# Variants of a minibinder against phosphoglycerate mutase

The target was phosphoglycerate mutase from Desulfovibrio vulgaris.

Target sequence: MGVPTFETTDTPEKNASCAVILLRHAATTGGEGRAIGRTPLPLSPEGLRQAAALCKVMRQCRPAALYASPASRARDTLGPLLDECTVHLIDDMDEIDMGQWDGRTFDSIRQREPEQYNRRGRDMAHFRIPGGETFADVQRRVMTAVRHMAQGPRPAVCITHAGCLRVVACTLTRTPLEDLMSFRFSHLHGLAMTGPSSALHLEKADVTLEDLPSLL

Starting binder sequence: MTVAERGEKIKQYIQFLKDLKADPDVDDDDKEEILWWMEGVVDRLGDVPVPADLYNELASLVGSF

The predicted pose of the binder on its target:
């Protein structure tokens, strides 16, 4: 009868306290003054340097599982790691869907849709971007994805977006979504969580590339 | 929520925005996005009773970026 599955290999499991590390993608260019959700943006020259730095760290200390948002800027942050590692793309880790506002300048949205424009921020959790998502929608899909990653091999790393990091931070700190913009995440910064997948808690609120060797 | 409780919340927003403005590690595009959403928050607070001096400070700070 059957060949052993990969689940039965003799490779030792990695011992780590961390369950999931989320990192914001590297810096991009072309988004100034625009509502960016799903519109592709290339990495900036600084973003390319950041991606190279991540690649160097990840070659020295590998996570047990590697995930990314399907956005080109998240994939480009991994650079050559896309060809060197198994990377799992997770649609639910993509940025908020900016719908009909995606890629448009803030001024254009204000001038052409002043009533909807004036509703942004009045109900941060439930304001629906026309043709897009609410932050409550994002929180729901992202937390589902995060719990799923926590059920897989640990530690997991996922390259994602500021909006995703903010809604996770709200969940783990019991902060209302009305205050999600109070969480700041520089490019290649993020957060780490641990615990059972049904009861994840914050391990480190501001993860940097320097922290990765100790967390992986 | 009382006027005093809203005042404490506004103090928190003021401190957050001051820290954001001063942080050299946050690029200008990120500051602009955060402020774009915060304009909506400030508009909401303008519709409810709040301590006037604190609200005026918050609104001025958002507008100074």
């Amino acid at each position: 009868m059957g060949v052993p599955t990969f689940e039965t290999t003799d490779t030792p499991e990695k011992n780590a306290s961390c369950a999931v590390i989320l990192l914001r993608h590297a810096a991009t260019t072309g988004g100034e003054g625009r509502a960016i959700g799903r519109t592709p943006l290339p990495l900036s020259p600084e973003g390319l340097r950041q991606a190279a730095a991540l690649c160097k760290v990840m070659r020295q200390c590998r996570p047990a599982a590697l995930y990314a948002s399907p956005a080109s800027r998240a994939r480009d942050t991994l650079g050559p790691l896309l060809d060197e590692c198994t990377v799992h793309l997770i649609d639910d880790m993509d940025e908020i869907d900016m719908g009909q506002w995606d890629g448009r300048t803030f001024d254009s949205i204000r001038q052409r849709e002043p009533e909807q424009y004036n509703r942004r921020g009045r109900d941060m959790a439930h304001f629906r971007i026309p043709g897009g998502e609410t932050f409550a929608d994002v929180q729901r899909r992202v937390m589902t994805a995060v719990r799923h990653m926590a059920q897989g091999p640990r530690p997991a790393v996922c390259i994602t977006h500021a909006g995703c990091l903010r809604v996770v931070a709200c969940t783990l700190t019991r902060t209302p979504l009305e205050d999600l913009m109070s969480f700041r995440f520089s490019h290649l910064h993020g957060l780490a969580m641990t615990g059972p997948s049904s009861a994840l808690h914050l391990e480190k609120a501001d993860v940097t590339l320097e922290d990765l060797p100790s967390l992986l | 929520m009382t006027v005093a409780e809203r005042g404490e919340k506004i103090k928190q927003y003021i401190q957050f925005l001051k820290d954001l403005k001063a942080d050299p590690d946050v690029d200008d595009d990120d500051k602009e996005e955060i402020l774009w959403w915060m304009e909506g928050v400030v508009d909401r607070l303008g519709d409810v009773p709040v301590p006037a001096d604190l609200y005026n400070e918050l609104a001025s700070l958002v507008g100074s970026f």

All structures and changes in binding were computed, and none was checked experimentally.

## Gly40Asp

Binder Gly40, in helix 2, lightly touched target Arg120, Gly121 and Arg122. The design scored far below the starting sequence, which remained the baseline. Asp40 pressed against target Gly121 and Arg122, and the binder shifted, suggesting too little room for a side chain, even an acid beside arginines.

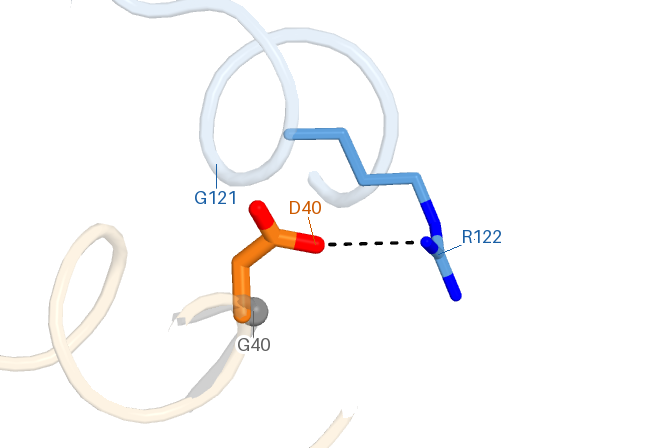
Gly40Asp near target Gly121 and Arg122 (blue), with the old residue gray, the new one orange and the old binder laid onto the new pose. Only one of the repeated predictions is pictured each time, with dashes for its possible hydrogen bonds; a bond that most other predictions lack is treated as absent in the text.

## Trp37His

Binder Trp37, in helix 2, lay against target Arg120, Met124, Phe135 and Met181. Histidine was predicted to stabilize the complex and entered the baseline. It kept both methionine contacts and hydrogen-bonded to the target backbone at Gly121 and Glu178, so a compact, polar ring may have suited this partly hydrophobic site. Binder Asp27 and Asp30 also gained salt bridges to target Arg24 and Arg166, respectively.

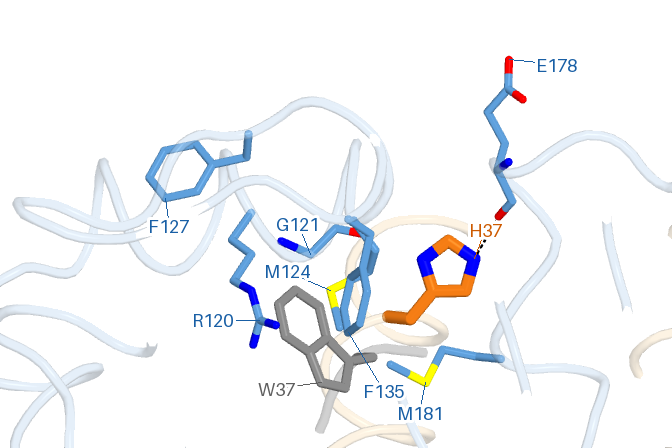
Trp37His among target Gly121, Met124, Phe135, Glu178 and Met181.

## Phe16Val

In helix 1, binder Phe16 contacted target Ser182 and Arg184. The mutation was predicted to be harmless but was not retained. Val16 reached only Ser182, implying that the aromatic ring contributed little.

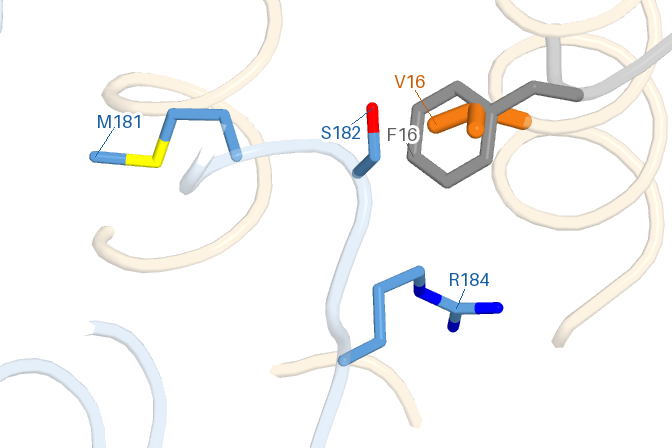
Phe16Val beside target Met181, Ser182 and Arg184.

## Glu33Tyr, Gly40Asp and Arg44Gln

Binder Glu33 formed a salt bridge with target Arg120 and rested on Phe106 and Met181. Binder Gly40 grazed target Gly121 and Arg122, while binder Arg44 lay along that arginine and hydrogen-bonded to its backbone. The combination was computed to be highly unfavorable and was dropped. The binder could not be placed reliably, leaving its contacts unknown, although Gly40Asp was a plausible contributor given its effect alone.

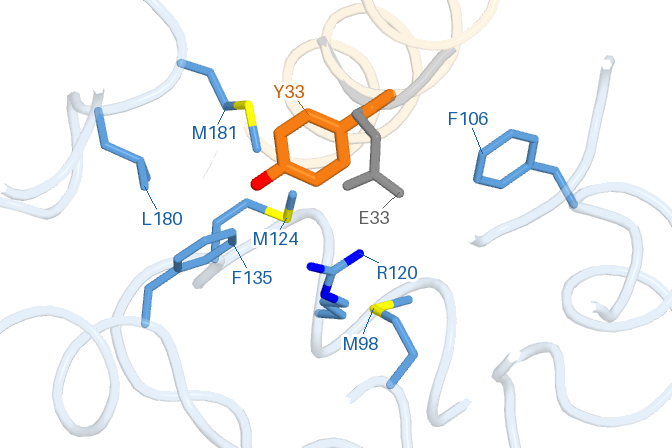
Glu33Tyr near target Phe106, Arg120 and Met181, with the variant laid onto the earlier pose.

## Glu32Gln

Binder Glu32 leaned on target Phe106. With glutamine, the design scored level with the baseline, which was kept. The contact persisted and apparently did not require a charge.

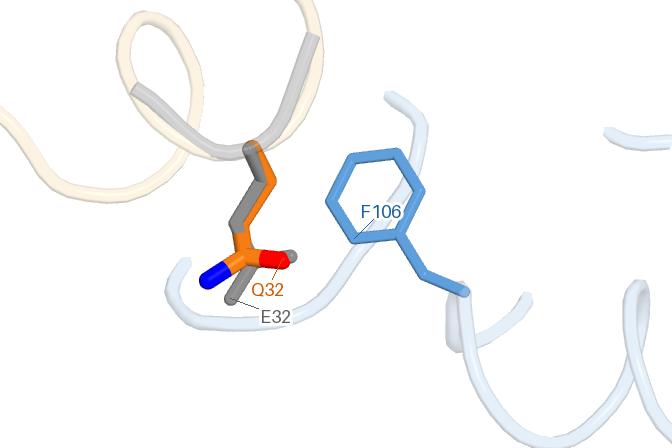
Glu32Gln next to target Phe106.

## Glu39Asp and Gly40Ala

Binder Glu39 made marginal contact with target Tyr117, as did binder Gly40 with target Gly121 and Arg122. This design was expected to be a much weaker binder and was set aside. Asp39 had no stable partner, Ala40 pressed on Gly121 and Arg122, and binder Asp47 lost its salt bridge to Arg122. Crowding at position 40 again seemed likely, though the two mutations were not separated.

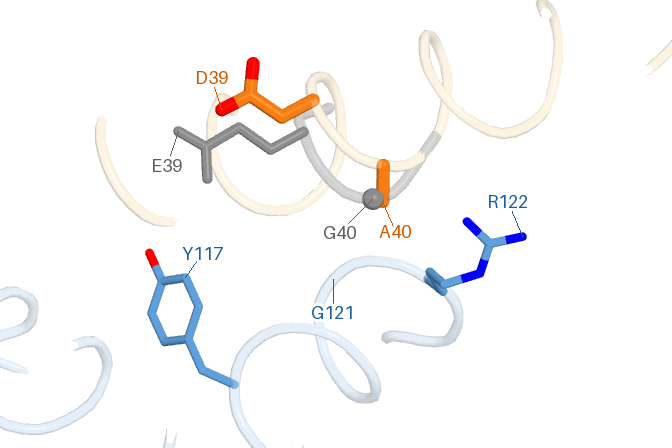
Gly40Ala and Glu39Asp with target Tyr117, Gly121 and Arg122.

## Asp29Phe

Near the start of helix 2, binder Asp29 hydrogen-bonded to the backbone of target Gly33. Phenylalanine was computed to be neutral and was not adopted. It gave up that bond and only brushed target Arg34 and Ile36, suggesting that the bond was dispensable.

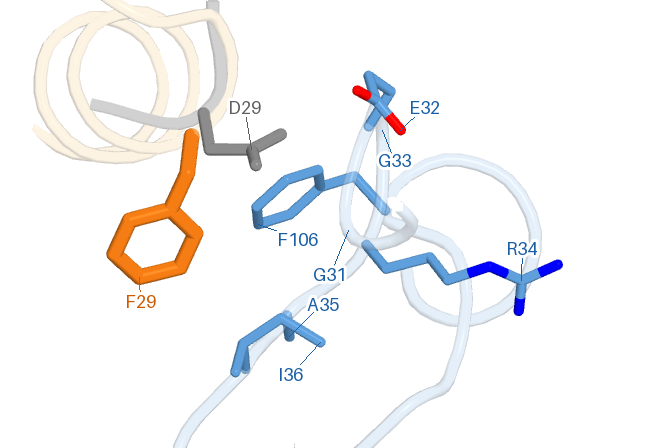
Asp29Phe by the target loop containing Gly33, Arg34 and Ile36.

## Asp27Lys and Asp30Phe

Binder Asp27, in a loop, paired with target Arg24 and touched His187, while binder Asp30 paired with target Arg166. The mutations were predicted to destabilize the complex greatly and were discarded. Lys27 bridged to target Glu46 instead, and Phe30 lay against target Arg24, Phe185 and Ser186. These contacts probably could not make up for removing two acids from a basic patch.

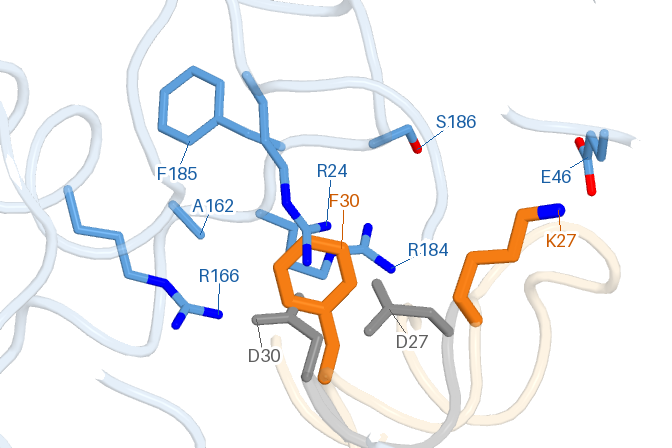
Asp30Phe and Asp27Lys with target Arg24, Glu46, Arg166, Phe185 and Ser186.

## Asp29Ser, Glu32Gln and Met38Tyr

Binder Asp29 bonded to the backbone of target Gly33, binder Glu32 touched target Phe106, and binder Met38 had no lasting target contact. The design scored above the baseline and replaced it. Ser29 hydrogen-bonded to the backbone of target Arg34, Gln32 stayed on Phe106, and Tyr38 skimmed target Ser182. Binder Asp28 gained contacts with target Glu32 and Gly33, although binder His37 lost its bond to target Gly121. A better fit along the target loop may have helped, but no single mutation could be credited.

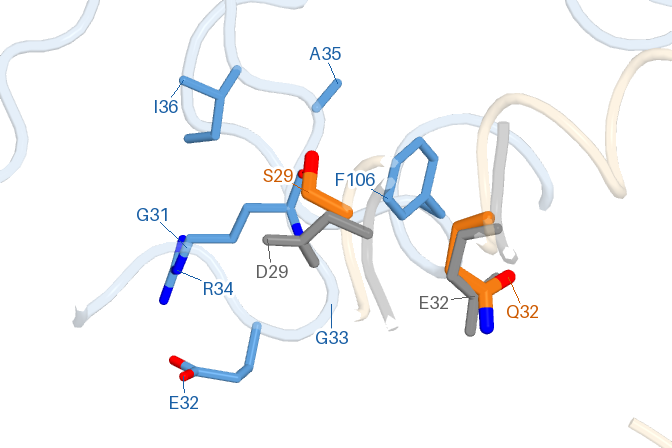
Asp29Ser and Glu32Gln near target Gly33, Arg34 and Phe106.

## Ser29Trp and Tyr38Asn

Binder Ser29 held the backbone of target Arg34, and binder Tyr38 just reached target Ser182. Predicted to be very harmful, the pair was not kept. Trp29 traded the hydrogen bond for packing against target Ile36, Asn38 made no consistent contact, and binder Asp28 sat near the like charge of target Glu32. The bulky indole may have disturbed the fit, but phenylalanine had been tolerated there, and losing Tyr38 could also have mattered.

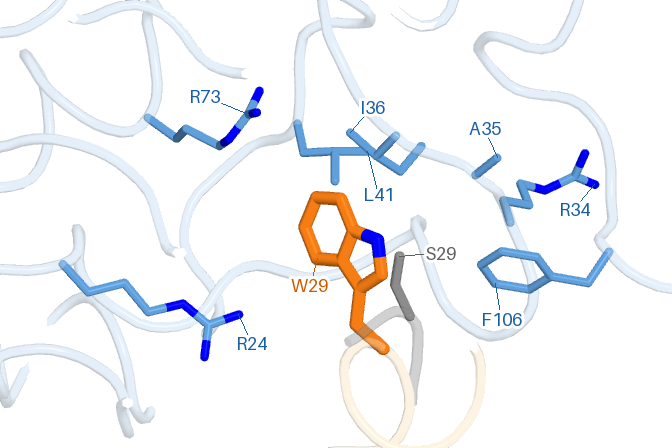
Ser29Trp beside target Arg34, Ala35 and Ile36.

## Glu33Tyr

Binder Glu33 touched target Phe106 and paired with Arg120. Tyrosine was computed to be unfavorable, so the baseline stood. It packed against target Phe106 and Met181 and hydrogen-bonded to the backbone of Ile36. These contacts were probably outweighed by losing the salt bridge and the bonds from binder Asp28 and Ser29 to the target loop.

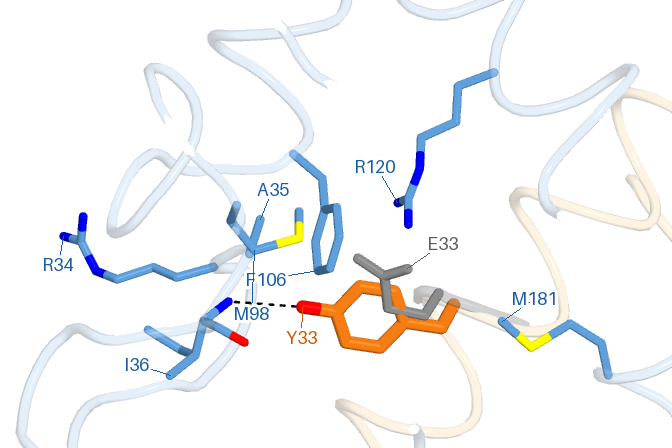
Glu33Tyr among target Ile36, Phe106, Arg120 and Met181.

## Trp36His

Binder Trp36 nestled among target Trp101, Phe106, Ile109, Tyr117 and Arg120 and bonded to the Tyr117 backbone. The histidine design was expected to bind about equally well and was not carried forward. His36 lost Phe106 and Ile109 but added hydrogen bonds to target Arg120 and the Gly121 backbone, which may have offset the reduced packing.

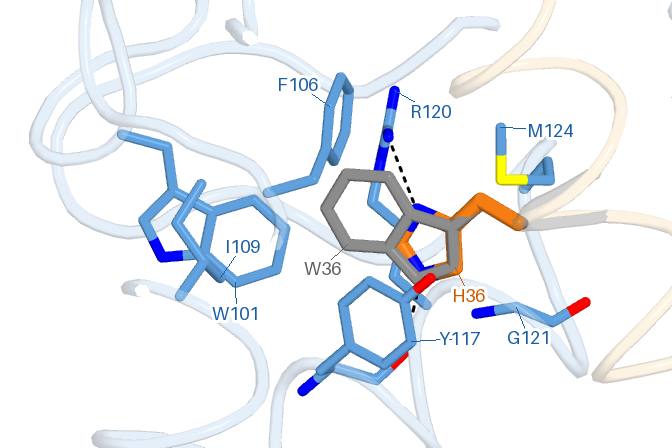
Trp36His surrounded by target Trp101, Phe106, Tyr117, Arg120 and Gly121.

## His37Trp and Asp47Glu

Binder His37 sat against target Met124 and Met181, and binder Asp47 paired with target Arg122. The design scored about the same as the baseline, which stayed in place. Glu47 preserved the salt bridge, while Trp37 kept both methionines, touched target Asp179 and bonded to the Glu178 backbone. Histidine's earlier advantage may have faded with its backbone hydrogen bonds, although an offsetting effect of Glu47 could not be excluded.

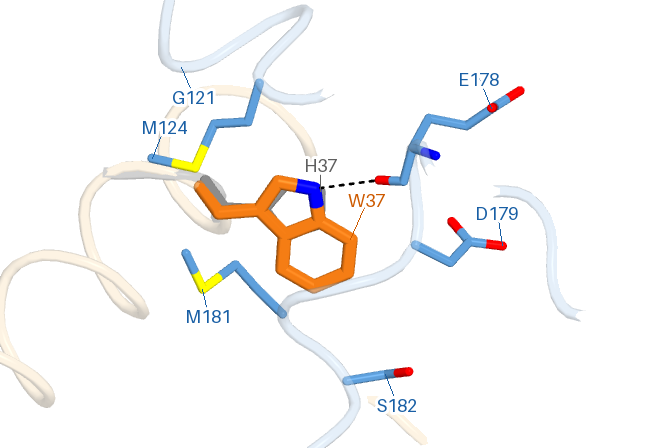
His37Trp with target Met124, Glu178, Asp179 and Met181.

## Gln32His and Asp43Glu

Binder Gln32 contacted target Phe106, and binder Asp43 both packed against and formed a salt bridge with target Arg122. A large destabilization was predicted, and neither mutation was kept. Both new residues retained those contacts, which therefore did not explain the result. Losses elsewhere, including the salt bridge from binder Asp47 to Arg122, may have contributed.

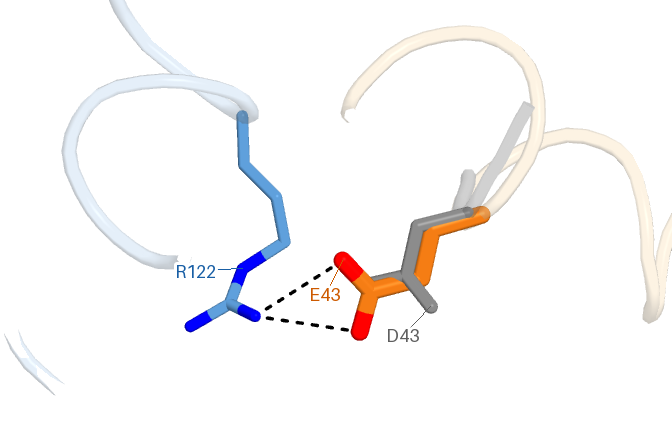
Asp43Glu alongside target Arg122.

## Phe16Thr and Asp47Glu

Binder Phe16 rested on target Ser182 and Arg184, and binder Asp47 bridged to target Arg122. Together the mutations were predicted to be helpful, and both joined the baseline. Thr16 touched the same partners only faintly, Glu47 kept the bridge, and binder Trp36 gained contact with target Gly121. The contacts offered no clear explanation, and neither mutation was examined alone.

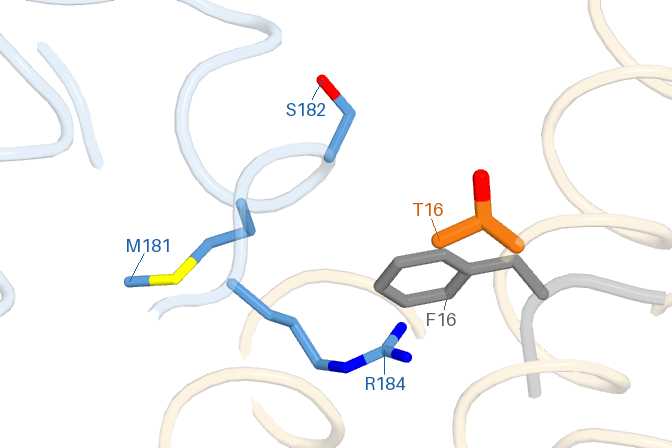
Phe16Thr near target Met181, Ser182 and Arg184.

## Asp27Ser and Glu33Arg

Binder Asp27 engaged target Arg24 and His187, while binder Glu33 engaged target Arg120 and Phe106. The design scored far below the baseline and was dropped. Ser27 found no steady partner. Arg33 stayed on Phe106 and bonded to the backbone of target Gly31 but approached Arg24. Lost salt bridges and repulsion between the arginines were the likely causes.

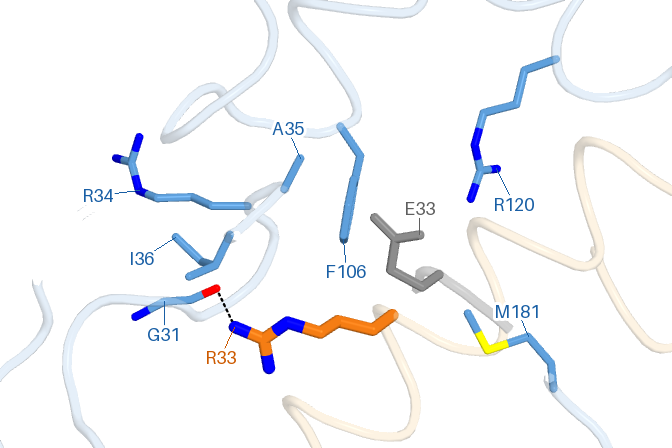
Glu33Arg with target Gly31, Phe106 and Arg120.

## Final design and target preferences

The best design carried Phe16Thr, Asp29Ser, Glu32Gln, Trp37His, Met38Tyr and Asp47Glu. Its interface was modelled with confidence, and it was expected to be a much stronger binder than the starting sequence.

Final binder sequence: MTVAERGEKIKQYIQTLKDLKADPDVDDSDKQEILWHYEGVVDRLGEVPVPADLYNELASLVGSF

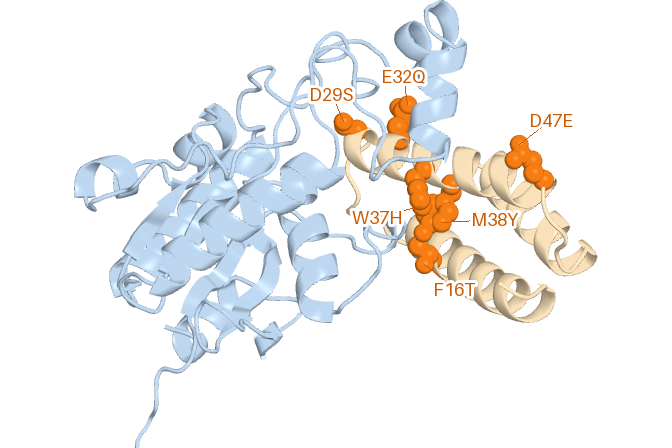
The final complex, with the target pale blue, the binder pale orange and side chains that differ from the start as orange spheres.

The predictions favored an acidic binder face, built mainly on helix 2 and the preceding loop, against an arginine-rich site. Binder Asp23, Asp27, Asp30 and Glu33 paired with target Arg184, Arg24, Arg166 and Arg120, respectively. Binder Asp43, Arg44 and Glu47 gathered around target Arg122, and binder Lys9 added a bridge to target Asp179.

Between these charges, the models placed rings at binder position 36, against target Trp101 and Tyr117, and at position 37, against target Met124 and Met181. Tryptophan or histidine could serve at either, with histidine preferred at 37 in the starting context. The best-scoring arrangement also had glycine at binder position 40, a small hydrogen-bonding residue at 29 and glutamine at 32, where glutamate did equally well in an earlier baseline. Position 16 needed no aromatic ring.

The predictions argued against adding a side chain at binder position 40 or replacing the acids at 27, 30 and 33, although only Gly40Asp and Glu33Tyr were isolated as harmful. They also disfavored Ser29Trp with Tyr38Asn and the seemingly mild pairing of Gln32His with Asp43Glu.